Designing a minibinder against a ChsH2 OB-fold domain

Exposed strands pose a double chemical problem: their backbone groups need hydrogen-bond partners once water is displaced, while their side chains mix greasy patches with polar and charged ones. Here a 65-residue minibinder faces such a surface on the ChsH2 C-terminal OB-fold domain-containing protein from Myxococcia. All structures and binding effects described here are computed, not measured.

Target sequence: MSSRANDENGDEANEPVTLLRTPISLDYDYSAGQSASLFLRAIAEGKLLGQRCPVDGRVYFPSRGACPQHGVTFGDEVVELPDKGTIVTFSIVRVPAESIPLELPYVTVNVLLDGADTILMHVLDAKLEDVHMGMRVQAVWKPKAEWTTSTGNIIYFQPIDEPDADYDSYKEHI

Starting binder: HEERDPDGRRAIPVDMEYYRPDPETGEPLPAPVEATFYVPDDSLESFFEALGLAEQLANRLLRER

Each design adds mutations to the parent sequence, meaning the best binder so far, and is compared with it. Mutations are always in the binder.

1. Does D41N raise predicted binding? It doesn't; binding is flat. In a binder loop, D41 hydrogen-bonds to target E98 and S99, but holds its negative charge close to that of E98. Neutral asparagine keeps only a contact with target A97, and the pose shifts. Relief from repulsion may offset the lost bonds. The parent sequence stays.

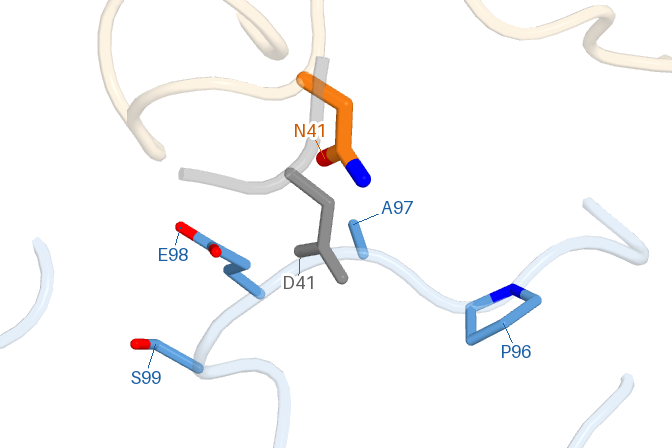
D41N near target A97, E98 and S99, with the old side chain gray, the new one orange and target residues blue. Here and below, any dashes link polar atoms that lie close in one sampled model; the discussion ignores those that don't recur across predictions.

2. Would D5F/E55N outcompete the parent sequence? No, it is predicted to lose heavily. On the binder's helix, E55 hydrogen-bonds to target S91 and N110, which the shorter asparagine only grazes. Loop residue 5 loses a faint contact with target Y28, and the binder shifts. The missing bonds are a plausible cause, though the mutations are not separated.

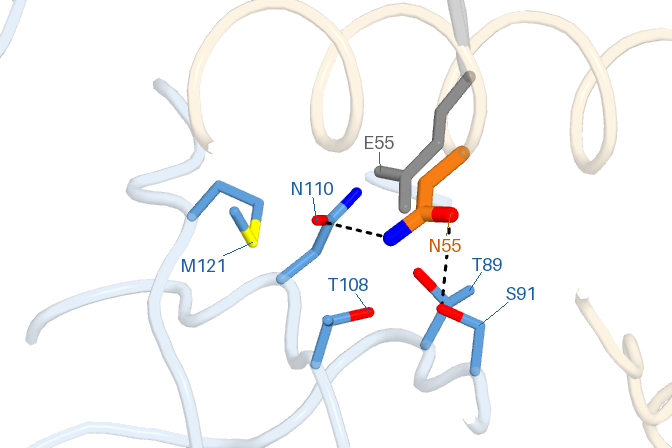
E55N with target S91, T108, N110 and M121.

3. Does E3S/L53Q help or harm? It helps predicted binding. Binder loop residue 3 gives up its contact with target Y28, while helix residue 53, previously without a steady partner, now brushes target L26 and Y28. Binder D22 also gains a backbone hydrogen bond to target Y167. These small changes do not clearly explain the gain, and both mutations enter the parent sequence together.

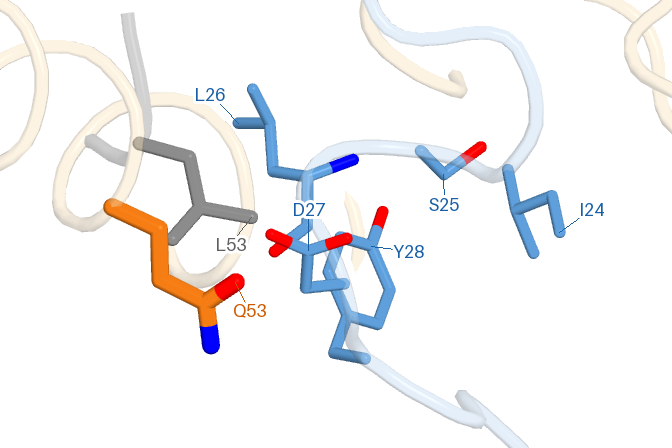
L53Q beside target L26, D27 and Y28.

4. What is the modelled outcome of D41W/S46F? Greatly impaired binding. Tryptophan in the binder's loop rests on target S99, losing the aspartate's contacts with A97 and E98. Helix residue 46 moves from target Y30 to Y28, and binder E45 loses its hydrogen bond to target S150. Two bulky rings may be hard to accommodate, as the shifted pose suggests.

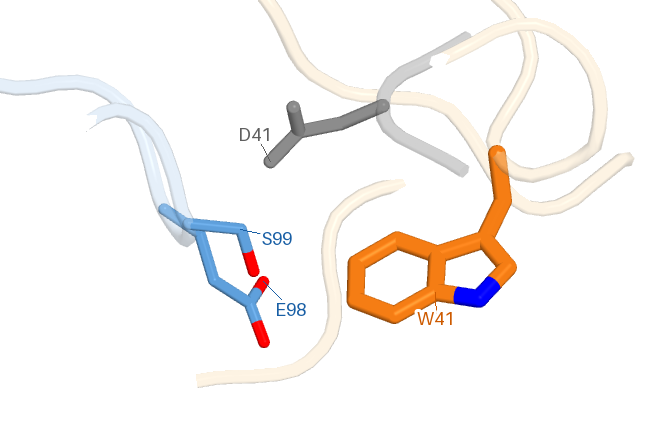
D41W near target E98 and S99, with the old binder laid onto the new pose.

5. Is binding expected to rise with Y19I? No, it falls. Y19, in the binder's first strand, pairs with the backbone of target F90 and lies against the F90 and I92 side chains. Isoleucine preserves both contacts with F90 but loses I92. The larger aromatic ring probably covers this hydrophobic patch better, and Y19 stays.

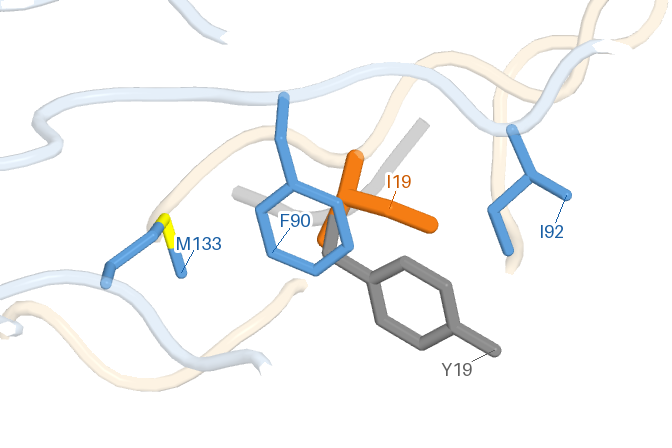
Y19I with target F90, I92 and M133.

6. Could E55P beat the parent sequence? No, it is predicted to fall far behind. Proline cannot make the glutamate's hydrogen bonds to target S91 and N110, and only skims those residues as the pose changes. Lacking a backbone NH, it may also distort the binder's helix, so this loss need not reflect the missing bonds alone.

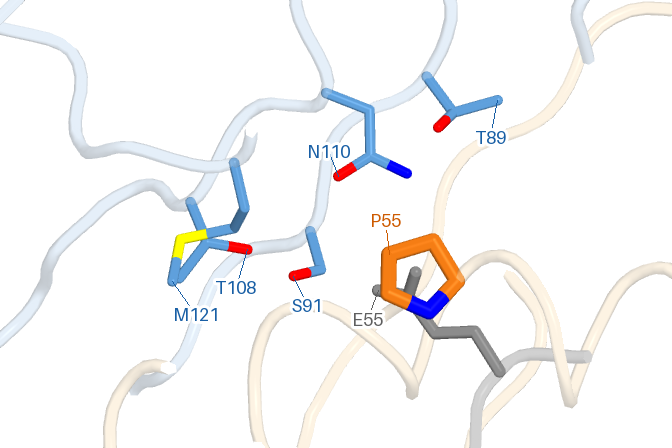
E55P with target T89, S91 and N110.

7. Is D15I helpful or harmful? Very harmful to predicted binding. At this position in the binder's first strand, both residues pair with the backbone of target R94 and touch V95, so the local contacts offer no explanation. Elsewhere the pose shifts, parting binder V14 from target V95 and binder L51 from target T108.

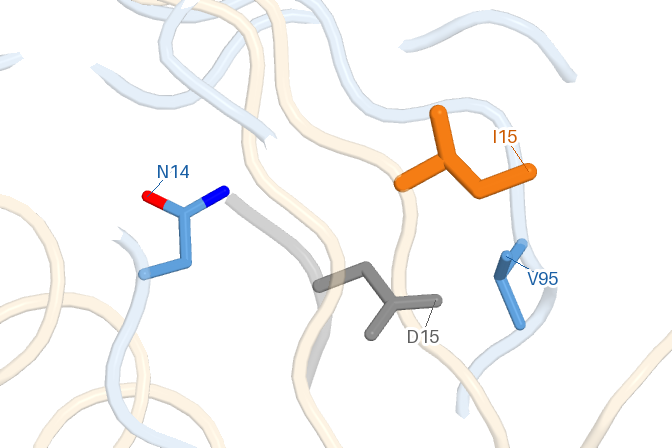
D15I near target N14 and V95.

8. How does R9E/E17R affect computed binding? It impairs it. Binder E17, in the first strand, forms a salt bridge with target R94. Arginine keeps the backbone pairing with target I92 but sets two positive charges side by side, and the binder shifts. Loop residue 9 has no steady contact either way, making repulsion the likelier cause, though it is not isolated.

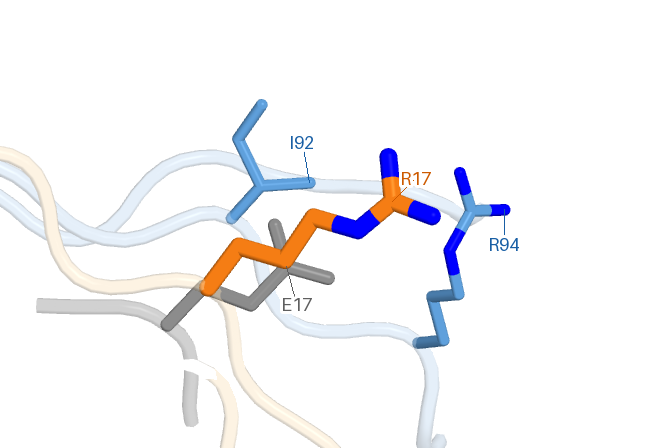
E17R with target I92 and R94.

9. Does D5K strengthen predicted binding? It doesn't; binding is about level. Binder loop residue D5 has no steady partner, and lysine only brushes target D27 in a shifted pose. Opposite charges meeting so loosely probably contribute little, and the parent sequence is kept.

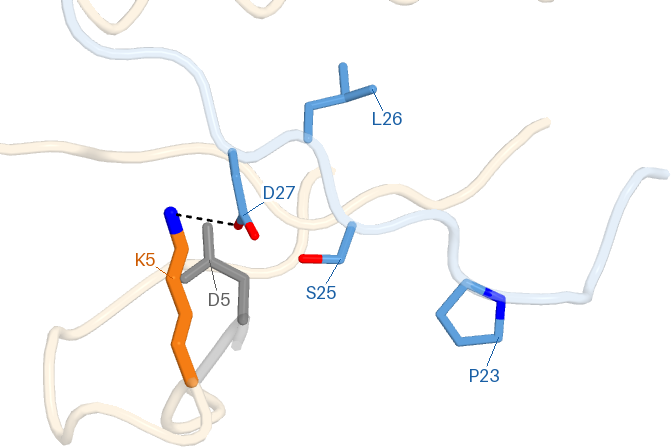
D5K near target S25, L26 and D27.

10. Would G52Q outcompete the parent sequence? Yes, the prediction is that it would. Glycine in the binder's helix scarcely reaches target M121. Glutamine lies against that methionine and hydrogen-bonds to target N110, apparently filling unused space with a side chain suited to both neighbors. Glutamine also generally favors helices more than glycine does. G52Q is carried forward.

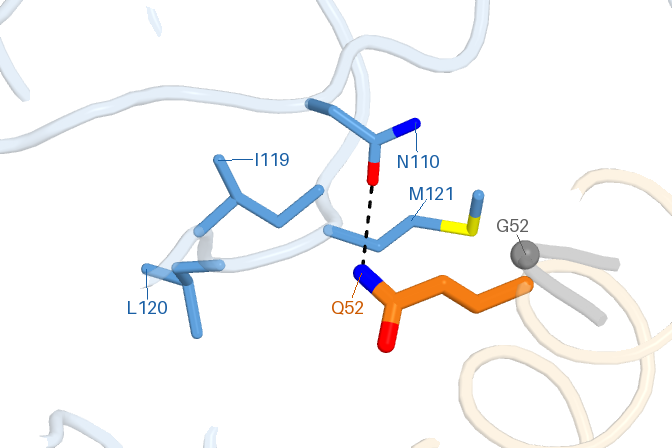
G52Q with target N110, I119 and M121.

11. Does R9K/E55R help or harm? It harms predicted binding badly. Arginine at helix position 55 loses the hydrogen bonds to target S91 and N110, making only glancing contacts with T89, N110, I119 and I174. Binder loop residue 9 loses a faint touch on target Y28. Although R9K may contribute, asparagine, proline and arginine at 55 all lose the same bonds, suggesting that glutamate's reach and acceptor oxygens matter.

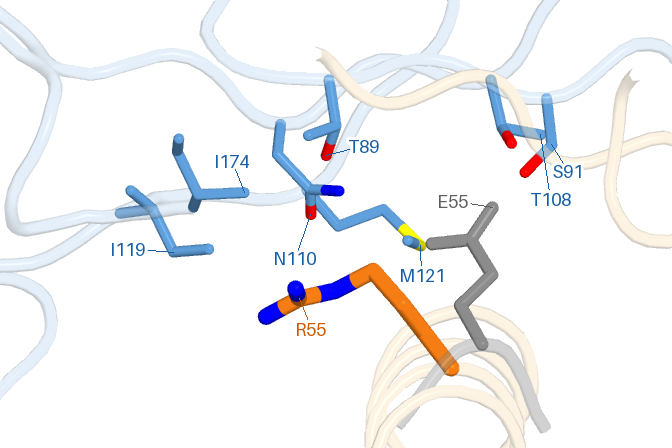
R55 after the E55R mutation, with target S91, N110, I119 and I174.

12. What is the predicted effect of E34I/Q52E? Weaker binding. Glutamate at helix position 52 still lies on target M121 but loses the hydrogen bond to N110, perhaps because it lacks glutamine's donor group. In the binder's second strand, residue 34 loses its light contacts with target V17 through L20, and the pose shifts. Either mutation could be responsible.

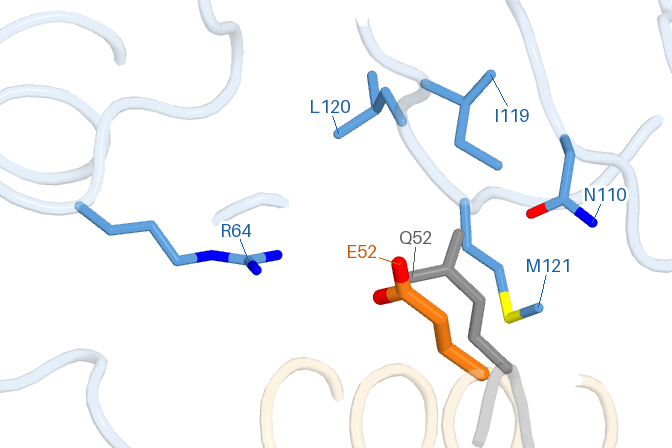
Q52E with target R64, N110 and M121.

13. Does P32D raise modelled binding? It does. Proline in the binder's second strand only grazes target V17. Aspartate forms backbone hydrogen bonds with target V17 and L19 and rests against T18, as the pose adjusts. The likely benefit is the backbone NH that proline lacks, which allows fuller strand pairing; nothing shows that the charge is needed. P32D joins the parent sequence.

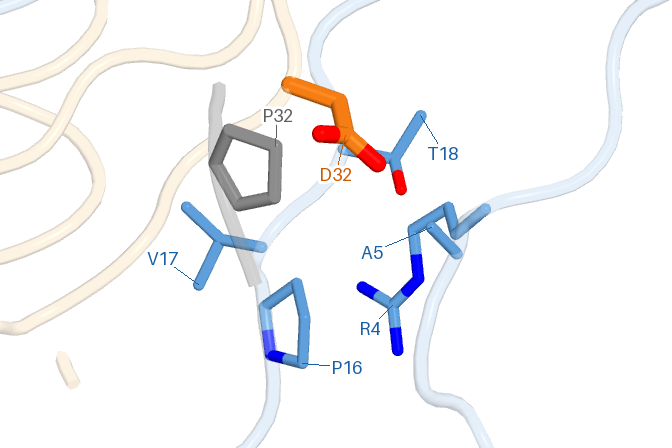
P32D with target P16, V17 and T18, the old binder laid onto the new pose.

14. Would Y18F/P28E win against the parent sequence? No, it is expected to lose by a wide margin. In the binder's first strand, residue 18 loses its hydroxyl and its contact with target T89. In the second, glutamate at 28 keeps proline's contact with target M133, adding F90 and a salt bridge to R4. Those gains evidently fall short: several first-strand contacts are lost, and a charge may sit poorly beside hydrophobic residues. Neither mutation can be singled out.

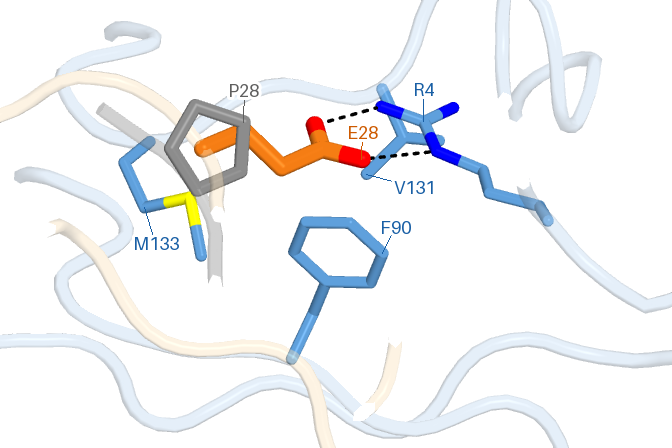
P28E with target R4, F90 and M133.

15. Is F48N a help or a hindrance? A hindrance to predicted binding. From the binder's helix, F48 spans target M121, H122, V123 and T151, whereas asparagine reaches only M121. Binder L44 and E45 also stop packing against target T151. A small polar side chain probably leaves this largely hydrophobic patch underfilled.

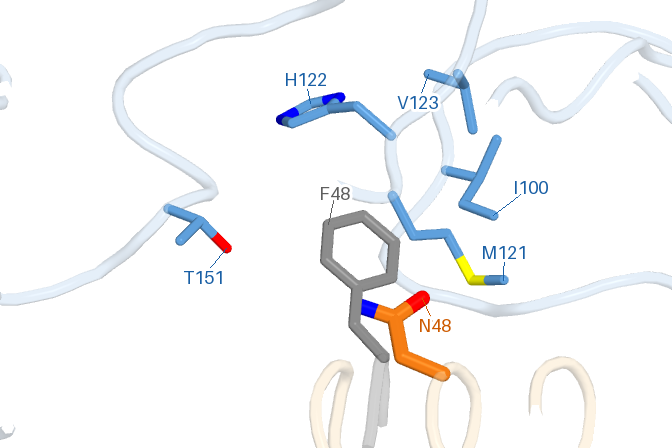
F48N with target M121, H122, V123 and T151.

16. What happens to computed binding with R20L/F37L? It drops sharply. F37, in the binder's second strand, covers target I24 and L26, while leucine just grazes I24. First-strand residue 20 makes only light contacts either way, but nearby binder D22 and P23 lose their backbone hydrogen bonds to target Y167. Both the reduced hydrophobic cover and the missing bonds may contribute.

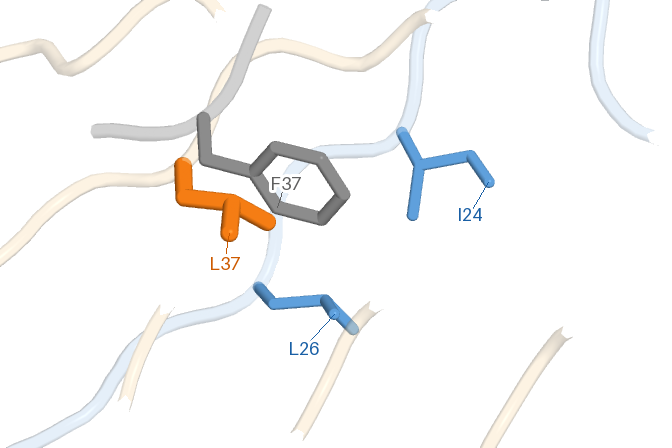
F37L with target I24 and L26.

17. Does P23V improve predicted binding? No, it is essentially unchanged. This binder loop position hydrogen-bonds to target Y167 through its backbone, which valine does as well as proline. The side chain seems to matter little in this swap, and P23 remains.

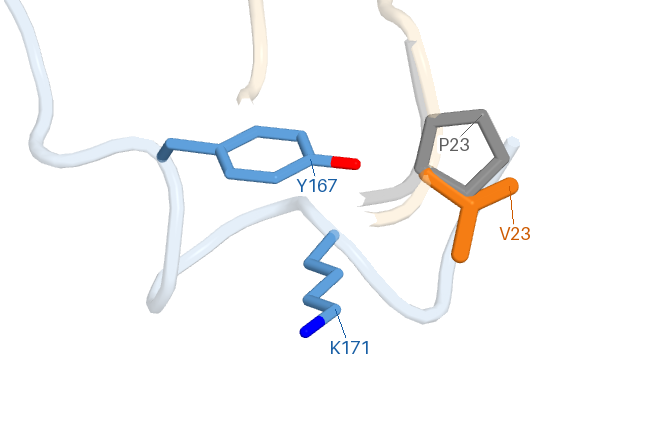
P23V near target Y167 and K171.

18. Would E45M/L57I outcompete the parent sequence? Probably not; they look evenly matched in the prediction. On the binder's helix, methionine at 45 keeps contact with target L40 but loses hydrogen bonds to S150 and T151. Residue 57 leaves target L19 and brushes L20 and I24. New contacts from binder R9 to target L26 and binder F47 to target Y106 may compensate. Neither mutation is kept.

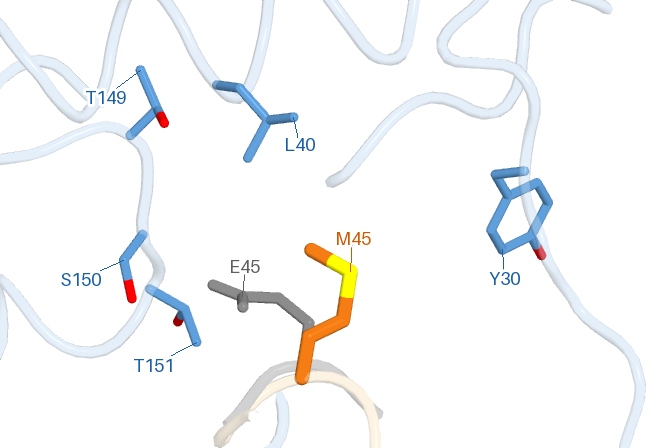
E45M with target L40, S150 and T151.

19. Does P30Y help or harm? Neither, really, as modelled. P30, in the binder's second strand, rests on target P16 and makes a backbone hydrogen bond with V17. Tyrosine gives up both for a contact with target R4, apparently an even trade. Replacing a strand proline is thus no guarantee of better pairing, and P30 stays.

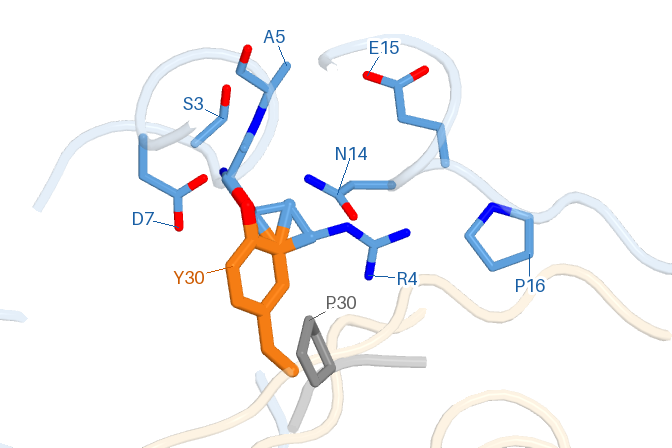
P30Y with target R4, E15 and P16.

The best design overall comes from step 13 and carries E3S/P32D/G52Q/L53Q. Its predicted binding is far better than the starting binder's, and its interface is modelled with confidence.

Final binder: HESRDPDGRRAIPVDMEYYRPDPETGEPLPADVEATFYVPDDSLESFFEALQQAEQLANRLLRER

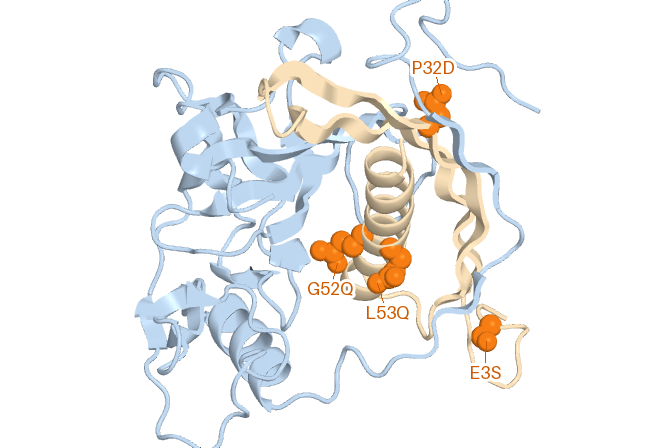
The whole final complex, with the target pale blue, the binder pale orange and side chains that differ from the start shown as orange spheres.

What does this target want from a binder? The predictions favor backbone pairing along two stretches: binder residues 15, 17 and 19 with target R94, I92 and F90, and binder residues 30 to 38 with target V17, L19, I24 and L26. Position 32 does better with aspartate than proline, probably because it supplies a backbone NH.

They also favor aromatic side chains on hydrophobic patches: binder Y19 on target F90, binder F48 on target M121 and V123 and, less certainly, binder F37 on target I24 and L26. Among polar residues, the binder appears best served by glutamate at 17 facing target R94, glutamate at 55 reaching target N110, and glutamine at 52 against target M121, although its hydrogen bond to N110 is absent from the final model.

The changes to avoid, on these predictions, are shrinking those aromatics, replacing binder E55, putting isoleucine at 15, placing a positive charge opposite target R94, and adding bulky rings at binder positions 41 and 46 together.